# Substitutions in a nanobody directed at a DUF4232 domain

A glutamate stood out at the edge of the binding site, a charged side chain beside a surface made largely of alanine, glycine, valine and proline. The site belonged to a DUF4232 domain-containing protein from Micrococcaceae, and the binder was a nanobody, numbered here sequentially along its chain. All structures and binding effects were computed from modelled interfaces rather than measured.

Target sequence: MQDQLGGGAAGSVYRTLRLTNTSEQTCTVEGYPGVSFVDAAGAQIGAPAAREDSAVVPLSVDPGSSVSAVLQQTNAQNYGEQCDLAPAAGLRVYPPGATDSIVLPQELPACSADSIVLMHVGPLQPAY

Starting nanobody: EVQLVESGGGLVQAGGSLRLSCVASGIISDNKLMAWYRQPPGNERDWVATILRTNTYYADSVKGRFTVSRDNAKNTLYLQMNSLEPEDTATYYCWDLTNDIWGQGTLVTVSS

Folding the sequences together gives this model.
């Protein structure tokens, strides 16, 4: 994950999730990565990221090349008691169509309440 | 592809100590979440401990008795288990939580 620090304001932080083809074969991907908070035990905390309503295109990814998605994260502490704060140890990321995931370490508070959506994720785009 | 191999399991008397090792075929960097899980006979897997950099996390049932650590130069994760109880009997698994890679497990039996 390549982290773009968005200024540290009380609102949202925008990050770039970079997915790299580490295989020896060109692959095709399309859609949105799945993103959720996990605790230190690897269990999901709260609701997964909601998908931003944006154009989705199929992408061909050569070995060693990457695609990316923008992840918007809000501050869990802005939601008060209904959040039911719980410490996260990372973000679990599923590439579209994949059964495997990766957990990116990120120690931030999350909301246990399923009714609060802290993150929004855009579709995969060519990496810049 | 990283492979994880646990060792150090065996039979130990209640109140005793045992140190488990997990050797990785790839580099265990400080930026990876590494964990220990256990599966008691006939039960589901239970989380034991996790380490990220110098931060350590423990299940309540093992807090104060178990210590997770790592030696990055040896690509090895450790679990020091003290004051063992029969309820600690389980197959212990090393887990690269970051990459979702599990070892094959090492059996620990604690006799009363």
């Amino acid at each position: 994950m390549q982290d773009q620090l968005g200024g540290g304001a009380a609102g949202s932080v925008y990050r770039t999730l970079r997915l790299t083809n580490t295989s020896e074969q060109t692959c095709t991907v399309e859609g949105y990565p799945g993103v959720s908070f996990v605790d230190a035990a690897g269990a999901q905390i709260g609701a997964p990221a909601a998908r931003e309503d944006s154009a989705v295109v199929p992408l061909s990814v050569d070995p060693g090349s990457s695609v990316s998605a923008v992840l918007q994260q809000t501050n869990a502490q802005n939601y008060g008691e209904q959040c039911d704060l719980a410490p996260a140890a990372g973000l679990r990321v599923y590439p579209p169509g994949a059964t495997d995931s990766i957990v990116l370490p990120q120690e931030l508070p999350a909301c246990s309440a399923d009714s609060i959506v802290l993150m929004h994720v855009g579709p995969l785009q060519p990496a810049y | 592809e990283v492979q994880l191999v646990e060792s150090g399991g065996g039979l130990v008397q209640a109140g005793g100590s045992l140190r488990l090792s997990c050797v990785a075929s790839g580099i265990i960097s400080d930026n990876k979440l590494m964990a220990w899980y256990r599966q008691p006979p006939g039960n589901e897997r239970d989380w034991v401990a996790t380490i990220l950099r110098t931060n350590t996390y423990y299940a309540d049932s093992v807090k104060g008795r178990f210590t997770v650590s790592r030696d990055n130069a040896k690509n090895t994760l450790y679990l020091q288990m003290n004051s063992l109880e029969p309820e600690d009997t389980a197959t212990y698994y090393c887990w690269d939580l970051t990459n979702d890679i599990w070892g094959q497990g090492t059996l620990v039996t604690v006799s009363s």

In the starting model, that glutamate, target E107, formed hydrogen bonds with binder N55 and Y57. Binder Y37, W47, T50 and W95 met the target's A40–G42 loop, while binder L33, L52, L97 and T98 lay against strands carrying A89, V103 and P105. Each mutant was made from, and compared with, the best design up to that point, termed the parent sequence.

## N31T and L33Y

The reading for N31T with L33Y was a probable large loss in affinity. In CDR1, L33 had packed against target A89 and P105, while N31 only grazed P105. The mutant could not be placed reliably on the target, and the effects of the two substitutions could not be separated.

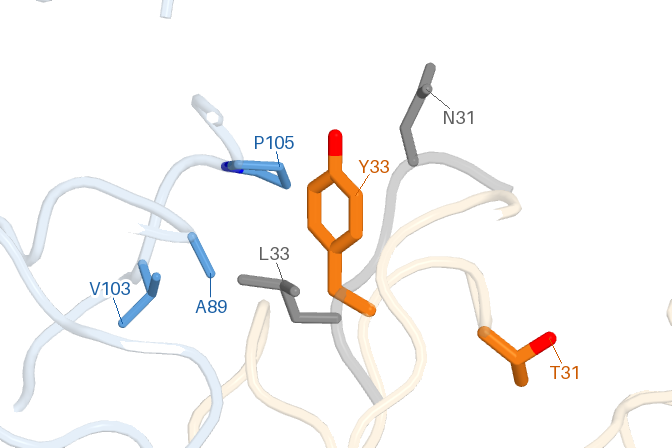
L33Y and N31T near target A89, V103 and P105, with old side chains gray, new ones orange and target residues blue. The close-ups each come from a single predicted structure, whose polar contacts are dashed; the text goes by what most predictions agree on, which may be fewer bonds.

## L52G, N55T and L97G

Scored against the target, the L52G, N55T and L97G mutant showed a predicted loss in affinity. The leucines had covered target P105 and E107 (L52) and G42 and V103 (L97). The glycines gave up that packing, although G97 formed a backbone hydrogen bond with V103. Target E107 bonded to T55 and gained binder R53 and T54 as partners, but lost Y57. The new polar contacts apparently did not make up for the lost ones.

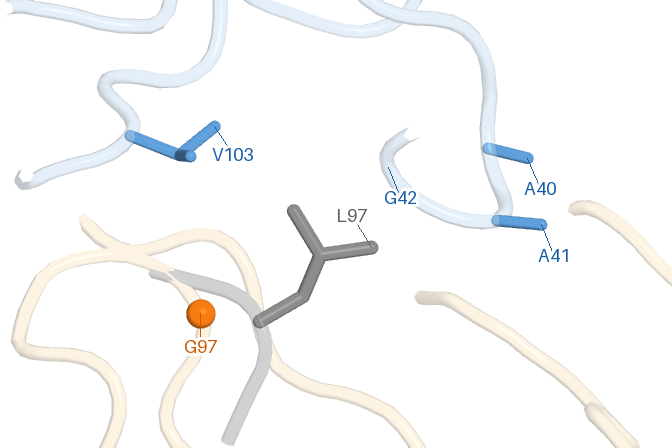
L97G beside target A40, A41, G42 and V103.

## L33E, Y57F and N99S

Together, L33E, Y57F and N99S were predicted to be strongly affinity-reducing. No dependable complex emerged. Glutamate put a charge where leucine had met nonpolar target A89 and P105, and phenylalanine lacked the hydroxyl that bonded to target E107. Either was a plausible cause, whereas N99 had made little contact.

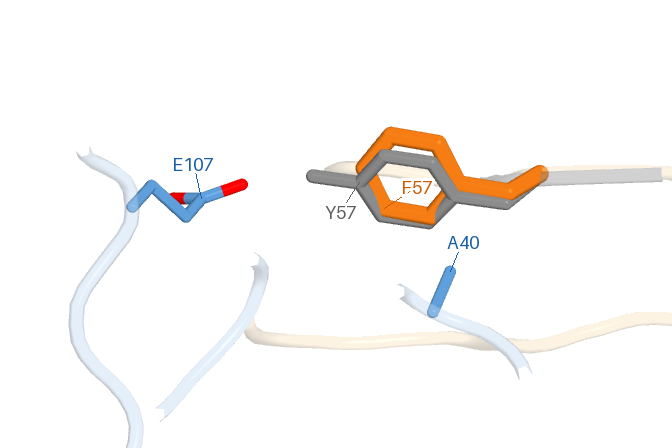
Y57F beside target A40 and E107.

## T50N

Judged against the parent sequence, T50N had a far looser predicted hold on the target. T50, in CDR2, had both packed against target A40 and hydrogen-bonded to its backbone. Asparagine is also polar, yet the binding mode became uncertain, suggesting that threonine's compact, branched shape mattered.

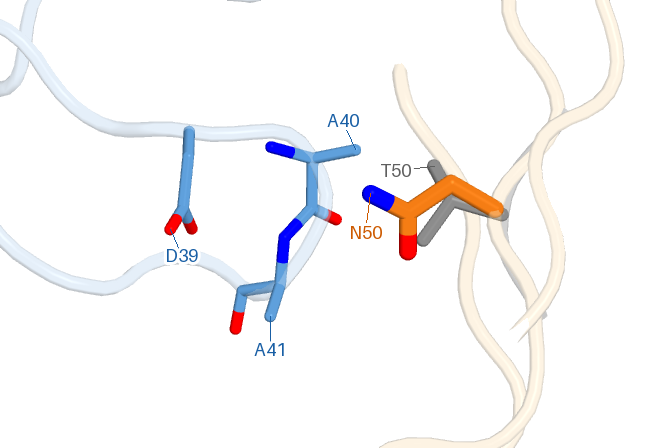
T50N beside target D39, A40 and A41.

## K32I and T98N

The computed verdict on K32I with T98N was favorable, and this mutant became the parent sequence. T98, in CDR3, had paired backbone to backbone with target V103. In a shifted pose, N98 instead hydrogen-bonded to target S101 through both backbone and side chain, and packed on S101 and I102. Binder N31 took over the V103 pairing, L33 moved from A89 and P105 to V103, and L52 traded E107 for V103. Residue 32 made no persistent contact in either form, which pointed to N98, although neither substitution was tested alone.

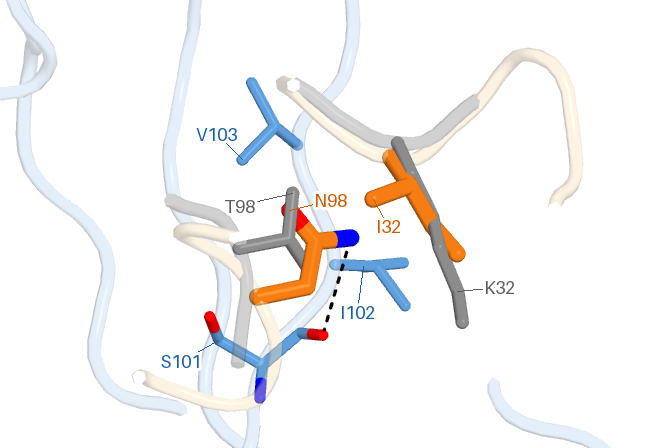
T98N and K32I with target S101, I102 and V103.

## N31T, L33F and N98T

N31T, L33F and N98T together probably cost a great deal of predicted affinity. The pose moved again: T98 returned to target V103, abandoning the S101 bonds, and T31 lost steady contact. F33 reached target A89 and P105 as well as V103, but binder L52, R53 and Y57 each lost a packing contact. A broader footprint at position 33 did not appear to compensate.

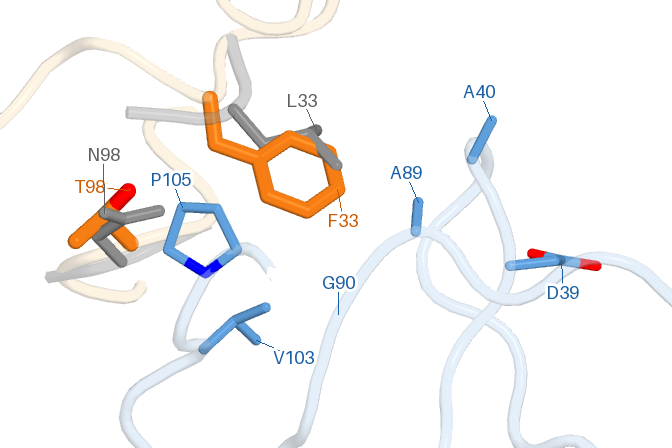
N98T and L33F with target residues including A89, V103 and P105.

## N98D

Scoring of N98D indicated a large loss in predicted affinity. No reliable pose remained. Aspartate matches asparagine in size but cannot donate a side-chain hydrogen bond, which the contact with the target S101 backbone may have required. Its charge might also have been repelled by neighboring target D100.

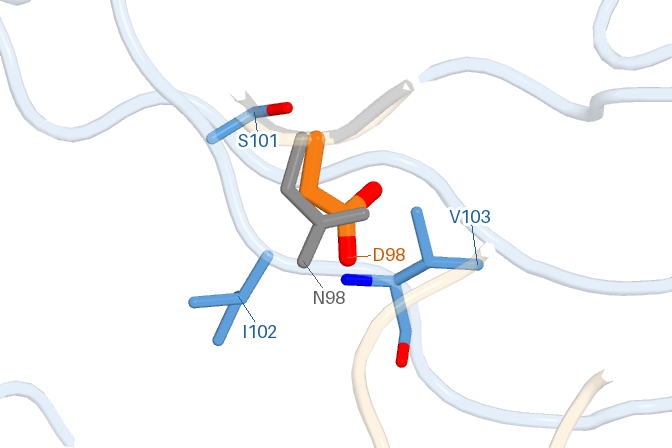
N98D beside target S101, I102 and V103.

## N55A

N55A was classed as strongly affinity-reducing in the prediction. Alanine could not supply the hydrogen bond from this CDR2 position to target E107, and the complex was left poorly defined. Threonine had earlier preserved that bond, consistent with a preference for a polar side chain.

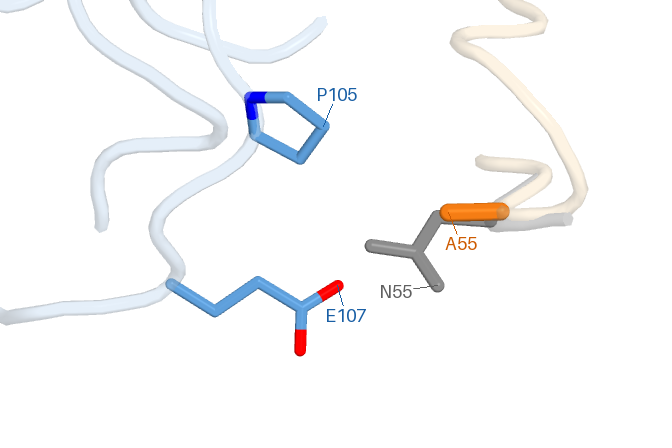
N55A beside target P105 and E107.

## L33I, Y57N and L97F

Relative to the parent sequence, the mutant with L33I, Y57N and L97F was expected to grip much more loosely. It had no trustworthy placement. L33 had packed on target V103, L97 on G42 and R92, and Y57 on A40 and A89 while bonding to E107. Losing the ring at 57 or crowding the loop at 97 could each have contributed.

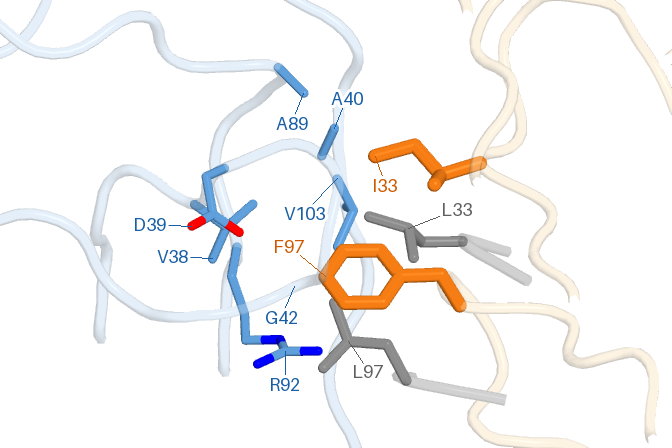
L97F and L33I with target residues including G42, R92 and V103.

## T50K

The computed assessment of T50K was highly unfavorable. As with asparagine, no settled binding mode was found. A long, charged lysine was probably ill-suited to the position where threonine sat close against target A40 and its backbone.

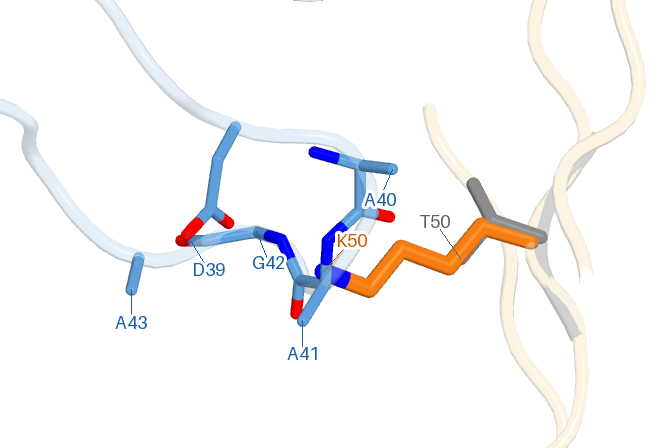
T50K beside the target loop from D39 to A43.

## T50V and R53M

For T50V with R53M, the prediction was a probable steep fall in affinity. The model could not position the nanobody with confidence. Valine keeps threonine's shape but lacks the hydroxyl that bonded to the target A40 backbone, making it the likelier cause. However, R53 had packed on target P105, and its replacement was not separately tested here.

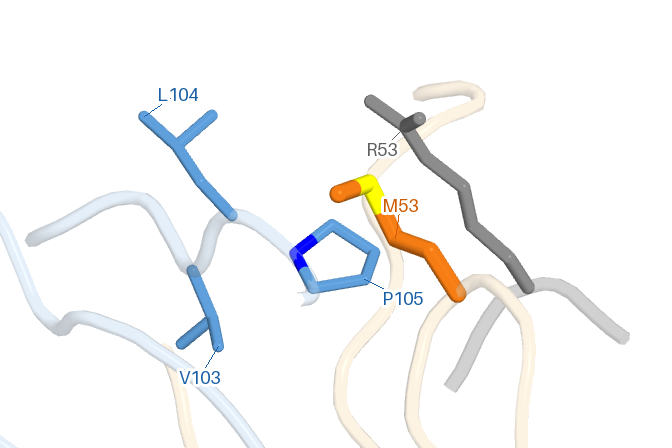
R53M beside target V103, L104 and P105.

## N99R

Against the target, N99R registered a gain in predicted affinity, and it was carried into the parent sequence. Both the old and new CDR3 side chains only brushed target D100, so direct contacts did not explain the result. Attraction between arginine and the nearby aspartate was one possibility.

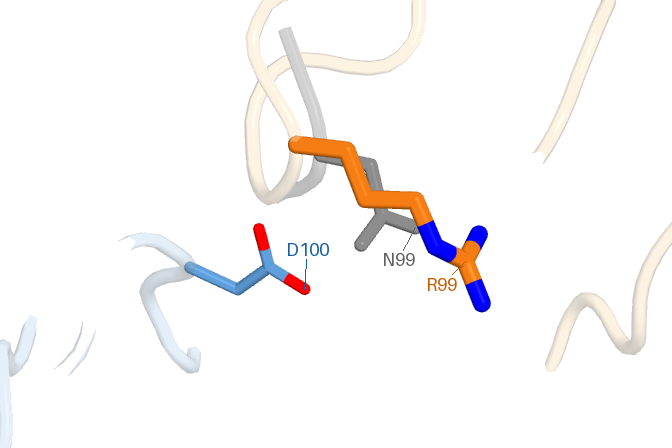
N99R beside target D100.

## L33F, N98T and R99N

The combination of L33F, N98T and R99N was predicted to be sharply affinity-reducing. It yielded no credible pose. The mutant undid both retained CDR3 substitutions, removing the asparagine that engaged target S101 and the positive charge near D100, while enlarging the residue against V103. The share of each was unknown.

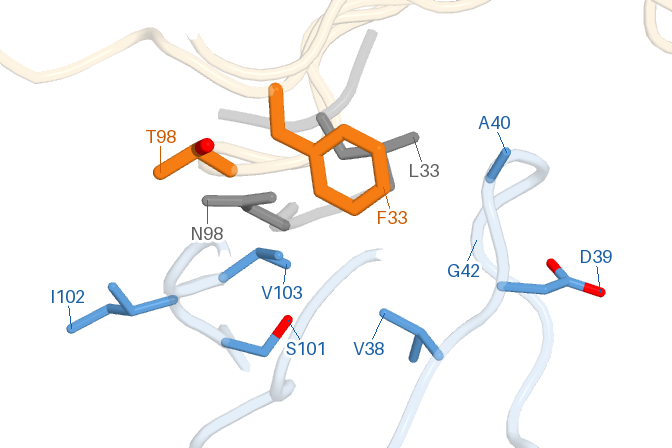
L33F and N98T with target residues including S101, I102 and V103.

## L33Y and L97I

Compared with the parent sequence, L33Y with L97I gave a much looser modelled hold. Y33 kept the packing on target V103 and added hydrogen bonds to the backbone of D39 and A40. I97 retained target G42 and a backbone bond to R92, but lost leucine's packing on V38 and R92. Binder N31 also lost its backbone pairing with V103. These losses may have outweighed the new bonds.

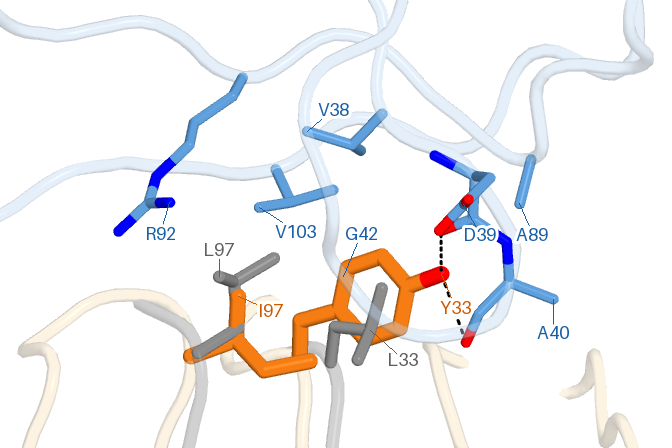
L97I and L33Y with target residues including V38, D39, A40, G42 and R92.

## L33Y, R53M and L97I

On evaluation, L33Y, R53M and L97I were predicted to be favorable, and the mutant replaced the parent sequence. Y33 packed on target V38, G42 and V103 and bonded to the D39 backbone, while I97 kept only G42. Binder N31 exchanged its backbone pairing for a side-chain bond to the V103 backbone and packing on I102 and V103.

Only R53M distinguished this mutant from the preceding one, so it made the difference in this background. Both arginine and methionine packed on target P105, leaving the mechanism unclear. The uncharged side chain may have let the neighboring residues settle more closely.

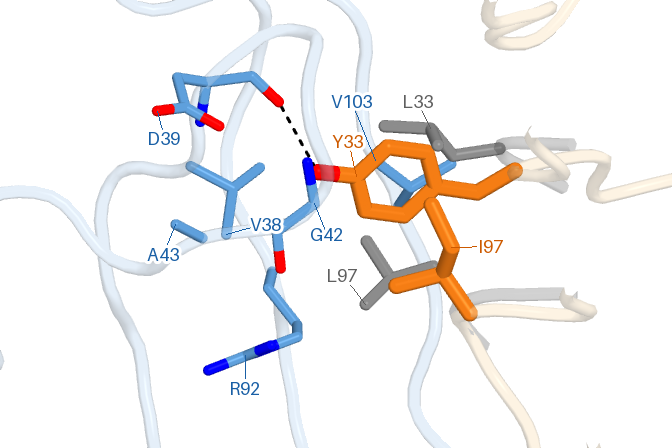
L33Y and L97I with target residues including V38, D39, G42 and V103.

## Y57G

The reading for Y57G was a probable large drop in affinity. Glycine removed both the ring that lay against target A40 and A89 and the hydroxyl that reached E107. No well-defined complex was obtained, as with the other mutants altered at this position.

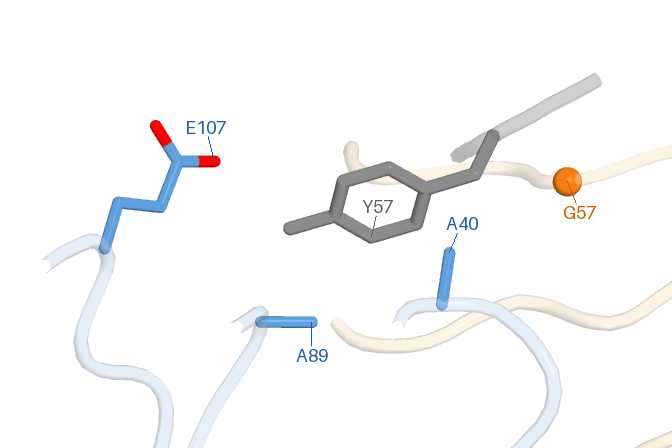
Y57G beside target A40, A89 and E107.

## The resulting design and the preferences of the site

The best design carried K32I, L33Y, R53M, L97I, T98N and N99R. It had a confidently modelled interface and was predicted to bind far better than the starting nanobody.

Final nanobody: EVQLVESGGGLVQAGGSLRLSCVASGIISDNIYMAWYRQPPGNERDWVATILMTNTYYADSVKGRFTVSRDNAKNTLYLQMNSLEPEDTATYYCWDINRDIWGQGTLVTVSS

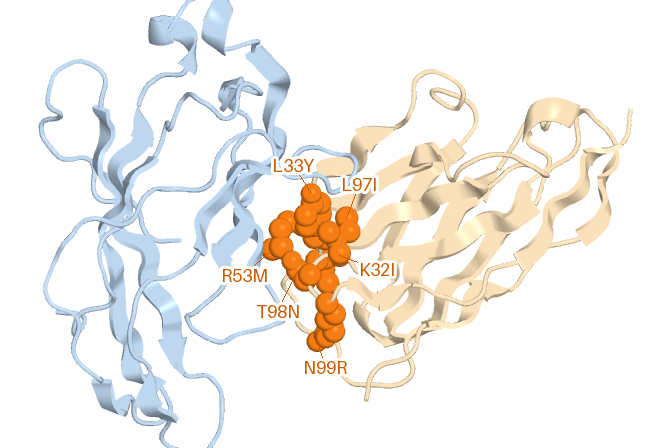
The final complex, with the target pale blue, the binder pale orange and side chains differing from the start as orange spheres.

At the target's A40–G42 loop, the predictions favored a small hydroxyl-bearing residue at binder position 50, alongside the unvaried Y37, W47 and W95. They favored tyrosine at 57 to bridge target A40, A89 and E107, and a polar residue at 55, although N55 was not among the final model's contacts. Along the target's D100–P105 stretch, they favored asparagines at binder 31 and 98, leucine at 52 and arginine at 99. Tyrosine at 33 with isoleucine at 97 was favored only when methionine occupied 53.

The predictions argued against replacing T50, stripping the side chain from 55 or 57, placing an acid at 98, or exchanging the packing leucines for glycine. Overall, they favored close nonpolar packing joined to hydrogen bonds with the target's exposed backbone and E107.